Redesigning a minibinder against a Paludibaculum ester cyclase

The target is an ester cyclase from Paludibaculum, possibly a single domain of it.

Target sequence: MASNPEILARFIDECWNARNKSIANELLAPDYEHYMPGVEQPTVGPASYQQLVDSFIEGFPDIRFEVEDAFGEGERVCLTWTASGTHKGVFSGLPPTNRSVVIHGVAVARIIDGRIVRIVSMFDNASFTNQLNAPPEKAAESWKATARSAG

Starting binder sequence: MKKLTKEEMKEFLLELAKNKKEEAGLIIEALKFLYKKSPDKEKFRKYAKVLLEYLSEIMEFGEEDLEVFEDIINDEEFIEELEKAQ

Modelled complex:
Amino acid sequence: MASNPEILARFIDECWNARNKSIANELLAPDYEHYMPGVEQPTVGPASYQQLVDSFIEGFPDIRFEVEDAFGEGERVCLTWTASGTHKGVFSGLPPTNRSVVIHGVAVARIIDGRIVRIVSMFDNASFTNQLNAPPEKAAESWKATARSAG
Amino acid sequence: MKKLTKEEMKEFLLELAKNKKEEAGLIIEALKFLYKKSPDKEKFRKYAKVLLEYLSEIMEFGEEDLEVFEDIINDEEFIEELEKAQ
């Protein structure tokens, strides 16, 4: 039986590297919540995560995630990741810069009975902003717009 | 910018626990697990910086602030107080 850290790592790998975003319907609870920086309300449900994946792939068609560590206790899991990609599409209103980025982040999840019921996603926003040569406010606004479009 | 003292960091974390509800609780617990399980402290500091700056929304943390945070996250009496604040 897969452990909770293994479930979260598989979810990330399938969605982002295998381009199998529909795995969200299998691994996320129907009332799954996703919390992201600067957004007052979480996005809800497996479809919202699939829309998030679509938004990032539109902006960064070559995006890939490396799961570095995944560990937890009981229902809680922390997963650290590194994502890389090239900004070749529009990303929440930011025109493509053709710059390559490497972003480090963390996903904190709660998993109950083999289903992910909550994820808080964080990434190194200052590094992301600097690599795209974009104002911090615009990068934060892009994150908020992505979260809203997923809901 | 002015670094946080240990007491200022404790007050900051307590206020976050009260104001950010379940989100702050999950993130603070994740930082506790990250510290305990991380393969090296440089990785812990990188991810702790991301999570703490997310919680603060405007405050940036330097190396000295992260060292103060490391001391606090090992304080089991304070961690219990933080959990009760949520």
């Amino acid at each position: 039986m897969a452990s909770n850290p293994e479930i979260l790592a598989r979810f990330i790998d399938e969605c982002w590297n295998a381009r199998n975003k529909s795995i969200a319907n299998e691994l996320l609870a129907p009332d799954y919540e996703h919390y992201m920086p600067g957004v007052e309300q979480p996005t809800v449900g497996p479809a919202s995560y699939q829309q998030l994946v679509d938004s990032f792939i539109e902006g960064f068609p070559d995006i890939r995630f490396e799961v570095e560590d995944a560990f937890g206790e009981g229902e809680r899991v922390c997963l650290t990741w590194t994502a890389s990609g090239t900004h070749k599409g529009v990303f929440s209103g930011l025109p493509p810069t053709n710059r390559s980025v490497v972003i480090h982040g963390v996903a904190v999840a709660r998993i109950i009975d083999g289903r992910i019921v909550r994820i808080v996603s964080m990434f190194d926003n200052a590094s992301f902003t600097n690599q795209l040569n974009a104002p911090p406010e615009k990068a934060a606004e892009s994150w908020k717009a992505t979260a809203r479009s997923a809901g | 910018m002015k670094k946080l003292t240990k007491e200022e960091m404790k007050e900051f974390l307590l206020e976050l626990a009260k104001n950010k509800k379940e989100e702050a609780g999950l993130i603070i617990e994740a930082l506790k697990f990250l510290y305990k399980k991380s393969p090296d402290k440089e990785k812990f500091r990188k991810y702790a910086k991301v999570l703490l700056e997310y919680l603060s929304e405007i405050m940036e943390f330097g190396e000295e602030d992260l060292e103060v945070f490391e001391d606090i996250i090992n304080d089991e009496e304070f961690i219990e107080e933080l959990e009760k604040a949520q």

All structures and binding outcomes here are predicted from models of the complex, not measured.

The first design changes the binder's glutamate 23 to lysine. Glu23 lies in helix 2 and has no consistent contact with the target. Introduced into the binder, this replacement gives a lower predicted affinity. The model cannot place the new binder reliably, so contacts offer no explanation. The starting sequence remains the current lead.

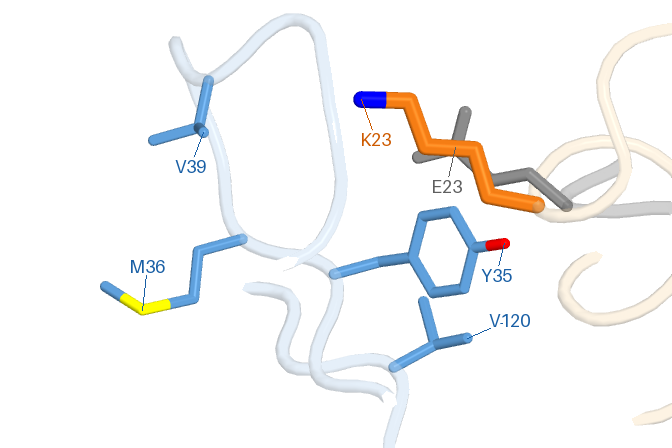
Glutamate 23 to lysine near target Tyr35, Met36, Val39 and Val120, with the old side chain gray, the new one orange and the target's residues blue. Throughout, dashed lines are the polar contacts of just the one model drawn; the description keeps to bonds found in a majority of the models.

Next comes alanine 30 to leucine, also in helix 2, where the alanine just grazes target Val108. This one is probably looser than the current lead and is dropped. Again the binding mode is uncertain, though leucine may need more room than the site offers.

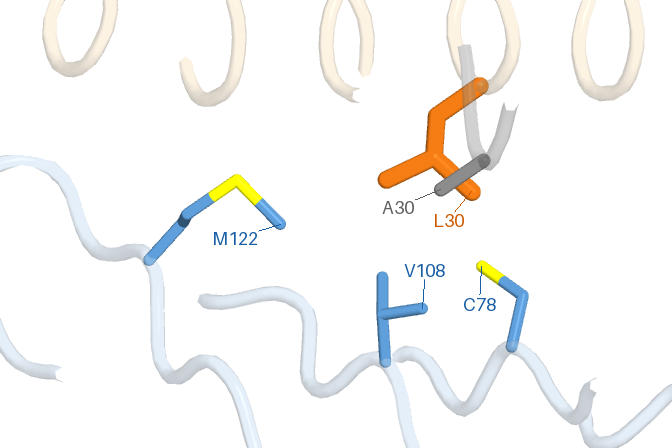
Alanine 30 to leucine beside target Cys78, Val108 and Met122.

The third design combines phenylalanine 33 to methionine in helix 2 with leucine 51 to alanine and glutamate 53 to isoleucine in helix 3. Phe33 rests against target Glu73 and Arg76, Leu51 against target Val106 and Met122, and Glu53 has no stable partner. The predicted hold on the target is far tighter, and this becomes the current lead.

Met33 keeps the old contacts and adds target Phe71, Val77 and Cys78. Ala51 retains Met122, and Ile53 brushes target Asp124. In helix 2, Glu23, Leu26 and Ile27 gain contacts with target Val120, Val108 and Met122, respectively. A flexible methionine and a smaller residue at 51 may let that helix settle against the target's strands, but no replacement can be credited individually.

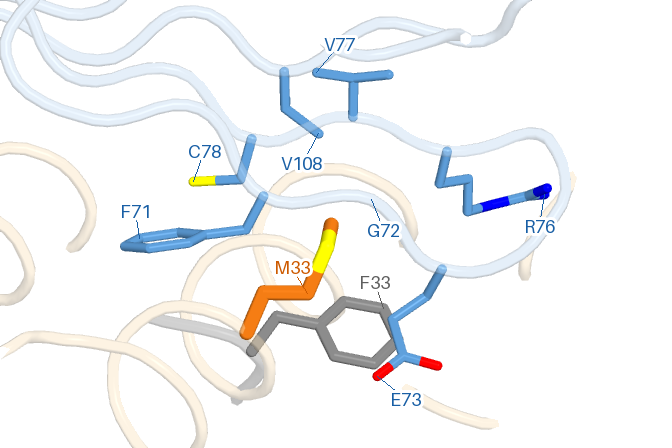
Phenylalanine 33 to methionine among target Phe71, Glu73, Arg76, Val77 and Cys78.

Now take glutamate 29 to alanine, leucine 34 to phenylalanine and lysine 37 to glutamate, all in helix 2. Glu29 touches target Arg76, Leu34 touches target Cys78, and Lys37 lies against target Phe71 while hydrogen bonding to the backbone of target Gly72. I'd call the combination a predicted loss for binding, so the lead stays. Ala29 still meets Arg76, and Phe34 reaches further, to target Phe71 and Thr80. However, Glu37 loses the hydrogen bond and the binder's Met33 leaves Cys78, which may outweigh the ring's added contact.

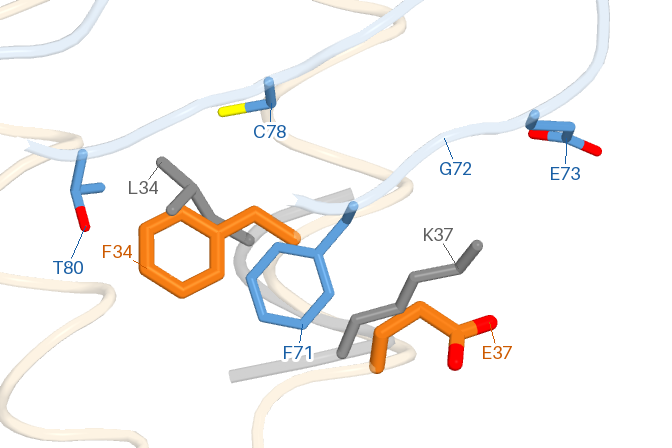
Leucine 34 to phenylalanine and lysine 37 to glutamate near target Phe71, Gly72, Cys78 and Thr80.

The next design pairs glutamate 29 to arginine with alanine 30 to leucine. The old residues contact target Arg76 and Val108, respectively. When these enter the current lead, modelled binding declines sharply, and neither is kept. Arg29 puts a positive charge beside Arg76. Leu30 adds target Cys78, but the binder's Leu26 loses target Arg118 and Val120. Repulsion and crowding could both contribute.

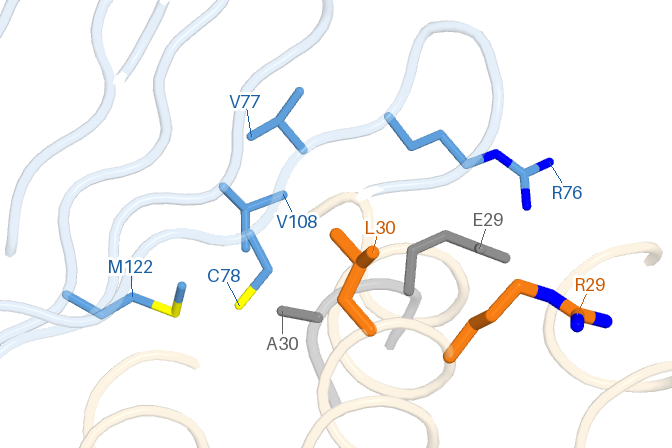
Alanine 30 to leucine and glutamate 29 to arginine near target Arg76, Cys78 and Val108.

Alanine 30 to arginine, made alone, replaces the methyl group resting on target Val108. It is expected to weaken binding greatly and is discarded. No dependable arrangement of the complex emerges, but a long, charged side chain seems a poor match for this nonpolar spot.

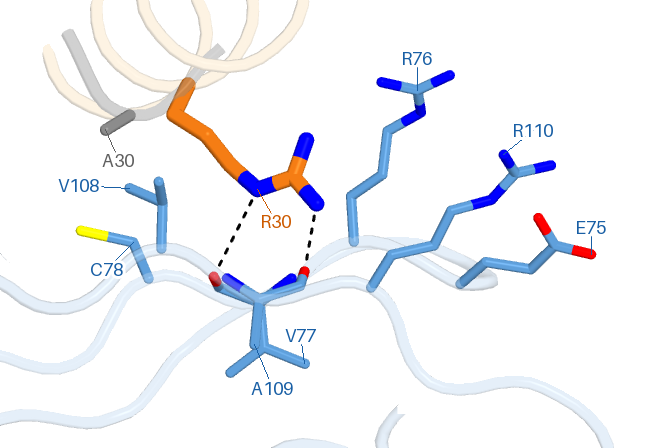
Alanine 30 to arginine near target Arg76, Cys78, Val108 and Arg110.

Glutamate 22 to glycine alters the binder loop just before helix 2, at a residue with no lasting target contact. Introduced into the binder, it improves the predicted affinity, and this design becomes the current lead. Gly22 only skims target Arg118, and the binder's Ile27 loses target Val120, so contacts don't explain the gain. Glycine may allow an easier turn into the helix.

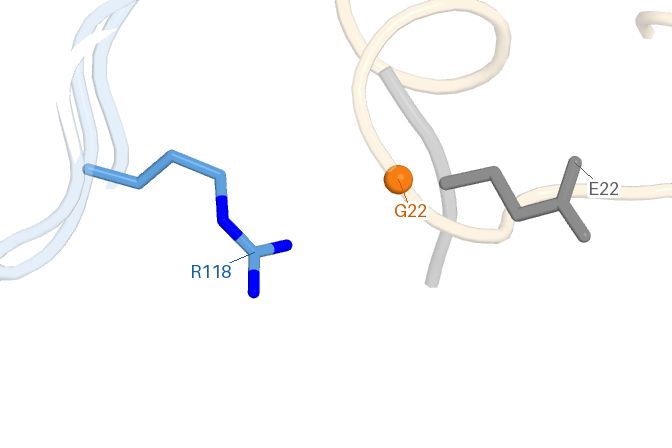
Glutamate 22 to glycine beside target Arg118.

Then come proline 39 to lysine, in the loop between helices 2 and 3, and lysine 43 to tyrosine, in helix 3. Pro39 lightly contacts target Asp69 and Phe71, and Lys43 forms a salt bridge with target Glu68. The pair is probably looser than the current lead, which stands. Lys39 finds no regular partner, while Tyr43 lies against target Thr80 and hydrogen bonds to it. That may not repay the loss of the salt bridge and of proline's stiffening of the loop.

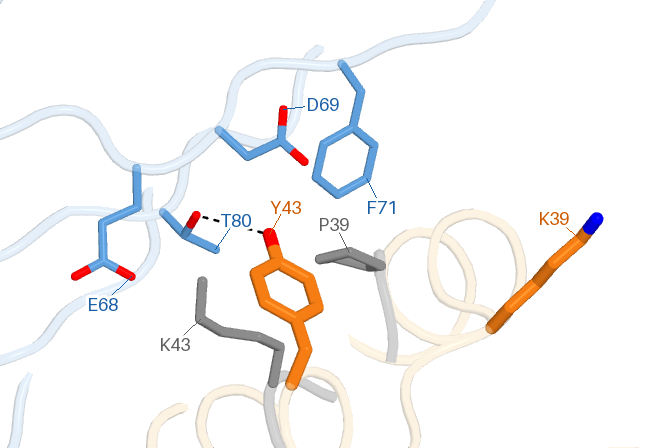
Lysine 43 to tyrosine and proline 39 to lysine near target Glu68, Asp69, Phe71 and Thr80.

The following design makes alanine 30 to valine, methionine 33 to phenylalanine and isoleucine 53 to serine. On the target, Ala30 touches Val108, Met33 spans Glu73 and Arg76 through Cys78, and Ile53 meets Asp124. The computed hold is far looser, and the lead is unchanged. Val30 adds target Met122, Phe33 trades Glu73 for Gly72, and Ser53 has no steady partner. Extra bulk in helix 2 or the lost contact at 53 could be responsible.

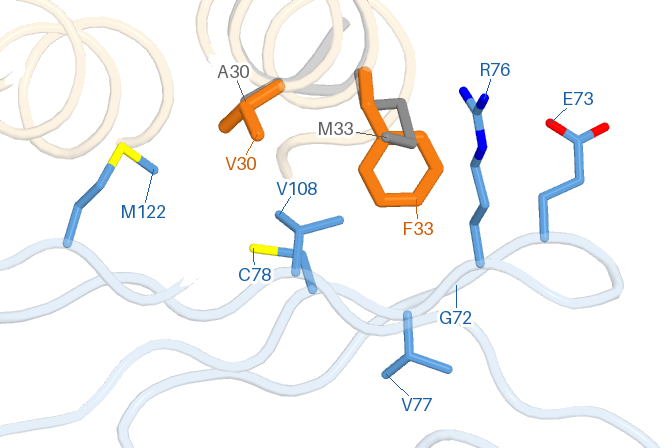
Methionine 33 to phenylalanine and alanine 30 to valine near target Arg76, Cys78, Val108 and Met122, with the old binder laid onto the new pose.

Consider next leucine 26 to isoleucine, methionine 33 to arginine and lysine 43 to leucine. Leu26 sits against target Val108, Arg118 and Val120, Met33 covers the target's Arg76 to Cys78 stretch, and Lys43 pairs with target Glu68. I'd call this a heavy predicted loss, and it is set aside. The binder shifts: Ile26 moves toward target Phe71 and Cys78, Arg33 forms a salt bridge with target Asp69, and Leu43 meets target His104. The new charge pair apparently cannot make up for the disrupted fit.

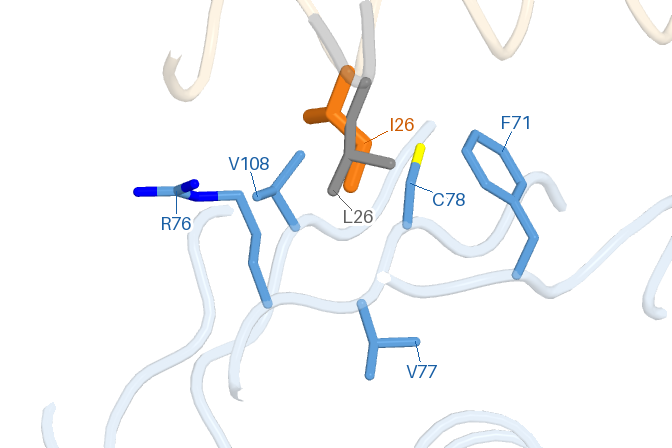
Leucine 26 to isoleucine near target Phe71, Arg76, Cys78 and Val108, with the old binder laid onto the new pose.

Tyrosine 47 to leucine is a single replacement in helix 3. The tyrosine hydrogen bonds to target Glu68 and lies across target Thr80, His104, Gly105 and Val106. When leucine takes its place, predicted binding falls steeply, so Tyr47 stays. Leu47 keeps only Thr80 and Val106. The site probably needs the ring's broad surface, the hydroxyl's polar bond, or both.

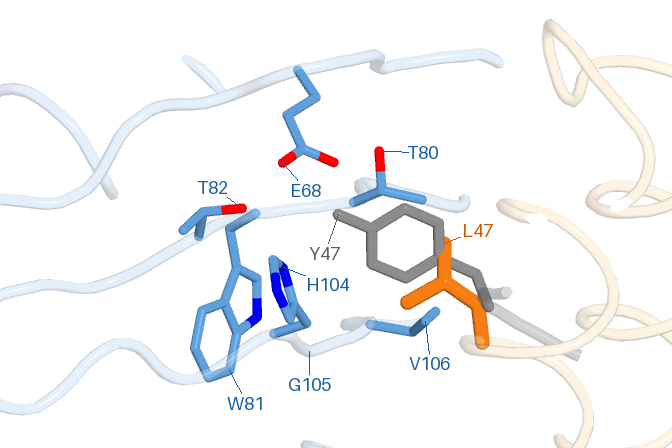
Tyrosine 47 to leucine among target Glu68, Thr80, His104, Gly105 and Val106.

Another design combines glutamate 23 to methionine, glutamate 29 to alanine and leucine 34 to phenylalanine. On the target, Glu23 touches Tyr35 and Val120, Glu29 touches Arg76 while lying near the like-charged Glu73, and Leu34 touches Cys78. The set is expected to weaken binding substantially and is not kept. Those packing contacts survive and Phe34 adds target Phe71 and Thr80, but the binder's Lys43 loses its salt bridge and Lys37 leaves Glu73. Ala29 and Phe34 have now fared poorly together twice, without a design to separate them.

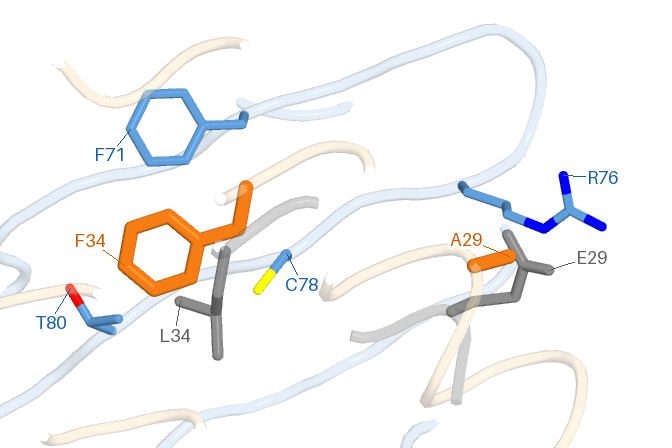
Leucine 34 to phenylalanine and glutamate 29 to alanine near target Phe71, Arg76, Cys78 and Thr80.

Next are leucine 26 to isoleucine, glutamate 29 to aspartate and alanine 51 to lysine. Leu26 contacts target Val108, Arg118 and Val120, Glu29 contacts target Arg76, and Ala51 grazes target Met122. Introduced together, they give a much poorer predicted affinity and are dropped. The complex is too uncertain to read contacts from, though a lysine facing nonpolar Met122 is a plausible liability.

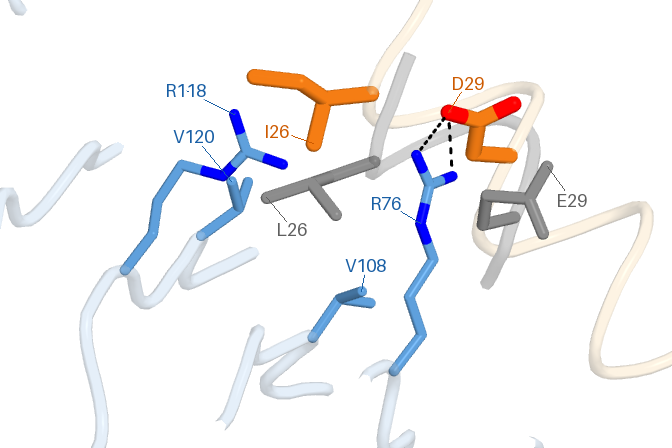
Leucine 26 to isoleucine and glutamate 29 to aspartate near target Arg76, Val108, Arg118 and Val120.

Alanine 30 to leucine returns, alone in the current lead, where the alanine sits on target Val108. It is probably far looser, so alanine is retained. Leu30 touches target Cys78, Val106, Val108 and Met122, yet the binder's Leu26 again loses target Arg118 and Val120. I suspect leucine props the helix away from the surface, which would fit the poor showing of every larger residue tried here.

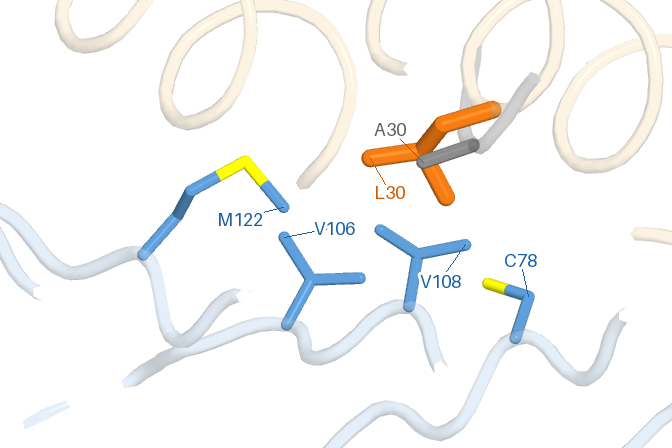
Alanine 30 to leucine among target Cys78, Val106, Val108 and Met122.

Leucine 26 to valine and isoleucine 27 to valine shorten neighboring side chains in helix 2. Leu26 meets target Val108, Arg118 and Val120, and Ile27 meets target Met122. The predicted hold is tighter, making this the current lead. The valines keep those partners except Arg118. The binder's Ala30 moves from Val108 to Met122, Glu29 forms a salt bridge with target Arg76, and Lys46 forms one with target Glu68. Smaller side chains may seat the helix better. The salt bridges alone are not the explanation, since both also appear in an earlier design that fared badly.

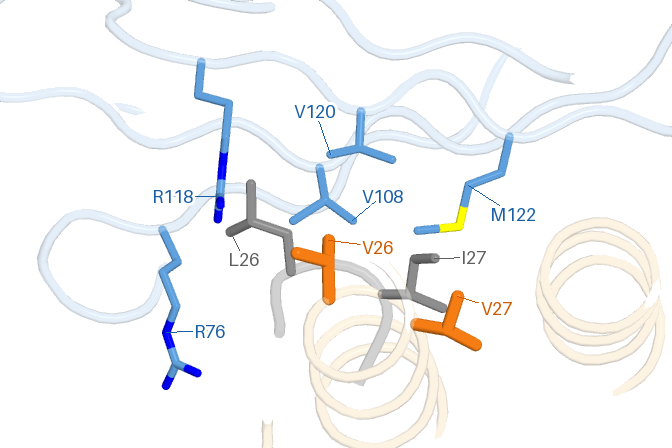
Leucine 26 to valine and isoleucine 27 to valine near target Val108, Arg118, Val120 and Met122.

In helix 3, take tyrosine 47 to leucine, valine 50 to alanine and glutamate 57 to glutamine. Tyr47 covers its patch and hydrogen bonds to target Glu68 and Thr82. Val50 spans target His104 through Val106, Met122 and Phe123, while Glu57 brushes target Pro37, Phe123, Asn125 and Ala126. I'd call this a large predicted loss, and the lead stands. The binder shifts, Leu47 lacks the hydrogen bonds, and Ala50 keeps only Phe123. Gln57 bonds to the backbone of target Gly38 and Val39, apparently without compensating. The result agrees with the earlier cost of removing Tyr47 alone.

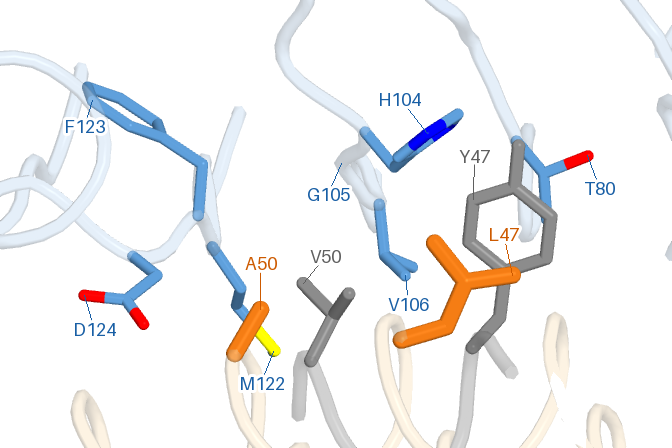
Tyrosine 47 to leucine and valine 50 to alanine near target Thr80, His104, Val106, Met122 and Phe123.

The best design overall carries Gly22, Val26, Val27, Met33, Ala51 and Ile53. It is predicted to bind far better than the start, with a confidently modelled interface.

Final binder sequence: MKKLTKEEMKEFLLELAKNKKGEAGVVIEALKMLYKKSPDKEKFRKYAKVALIYLSEIMEFGEEDLEVFEDIINDEEFIEELEKAQ

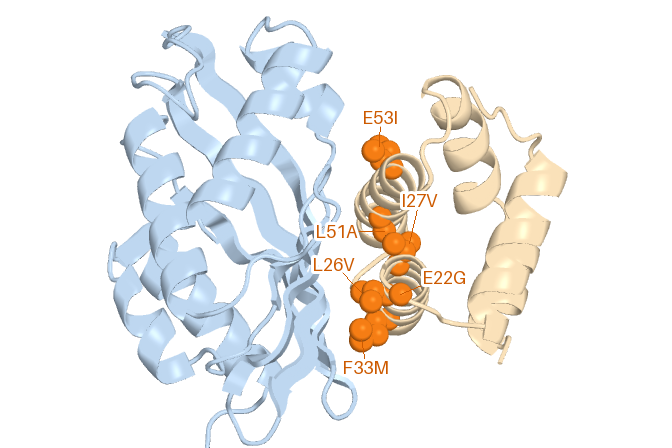
The final complex, with the target pale blue, the binder pale orange and the side chains that differ from the start as orange spheres.

The predictions favor two helices lying close against the target's strands. Helix 2 does best with compact nonpolar residues facing target Val108, Val120 and Met122: valines at 26 and 27 and, most clearly, alanine at 30, with glycine at 22 in the preceding loop. Met33 and Leu34 cover target Cys78. On helix 3, tyrosine at 47 is the best-supported requirement, combining an aromatic face with hydrogen bonds to target Glu68 and Thr82. Val50 and Tyr54 extend the packing around Met122, while Ala51 and Ile53 are supported only in combination with other replacements.

Around this core, the models favor complementary charges: the binder's Glu29 against target Arg76, Lys36 against target Glu73, and Lys43 and Lys46 against target Glu68, with Lys37 bonding to the target backbone. They argue against enlarging position 30, swapping Tyr47 for leucine or putting lysine at 23 and, less directly, against positive charge at 29, 33 or 51 and phenylalanine at 34. A larger side chain that touches more of this target often comes with lost contacts elsewhere and weaker predicted binding.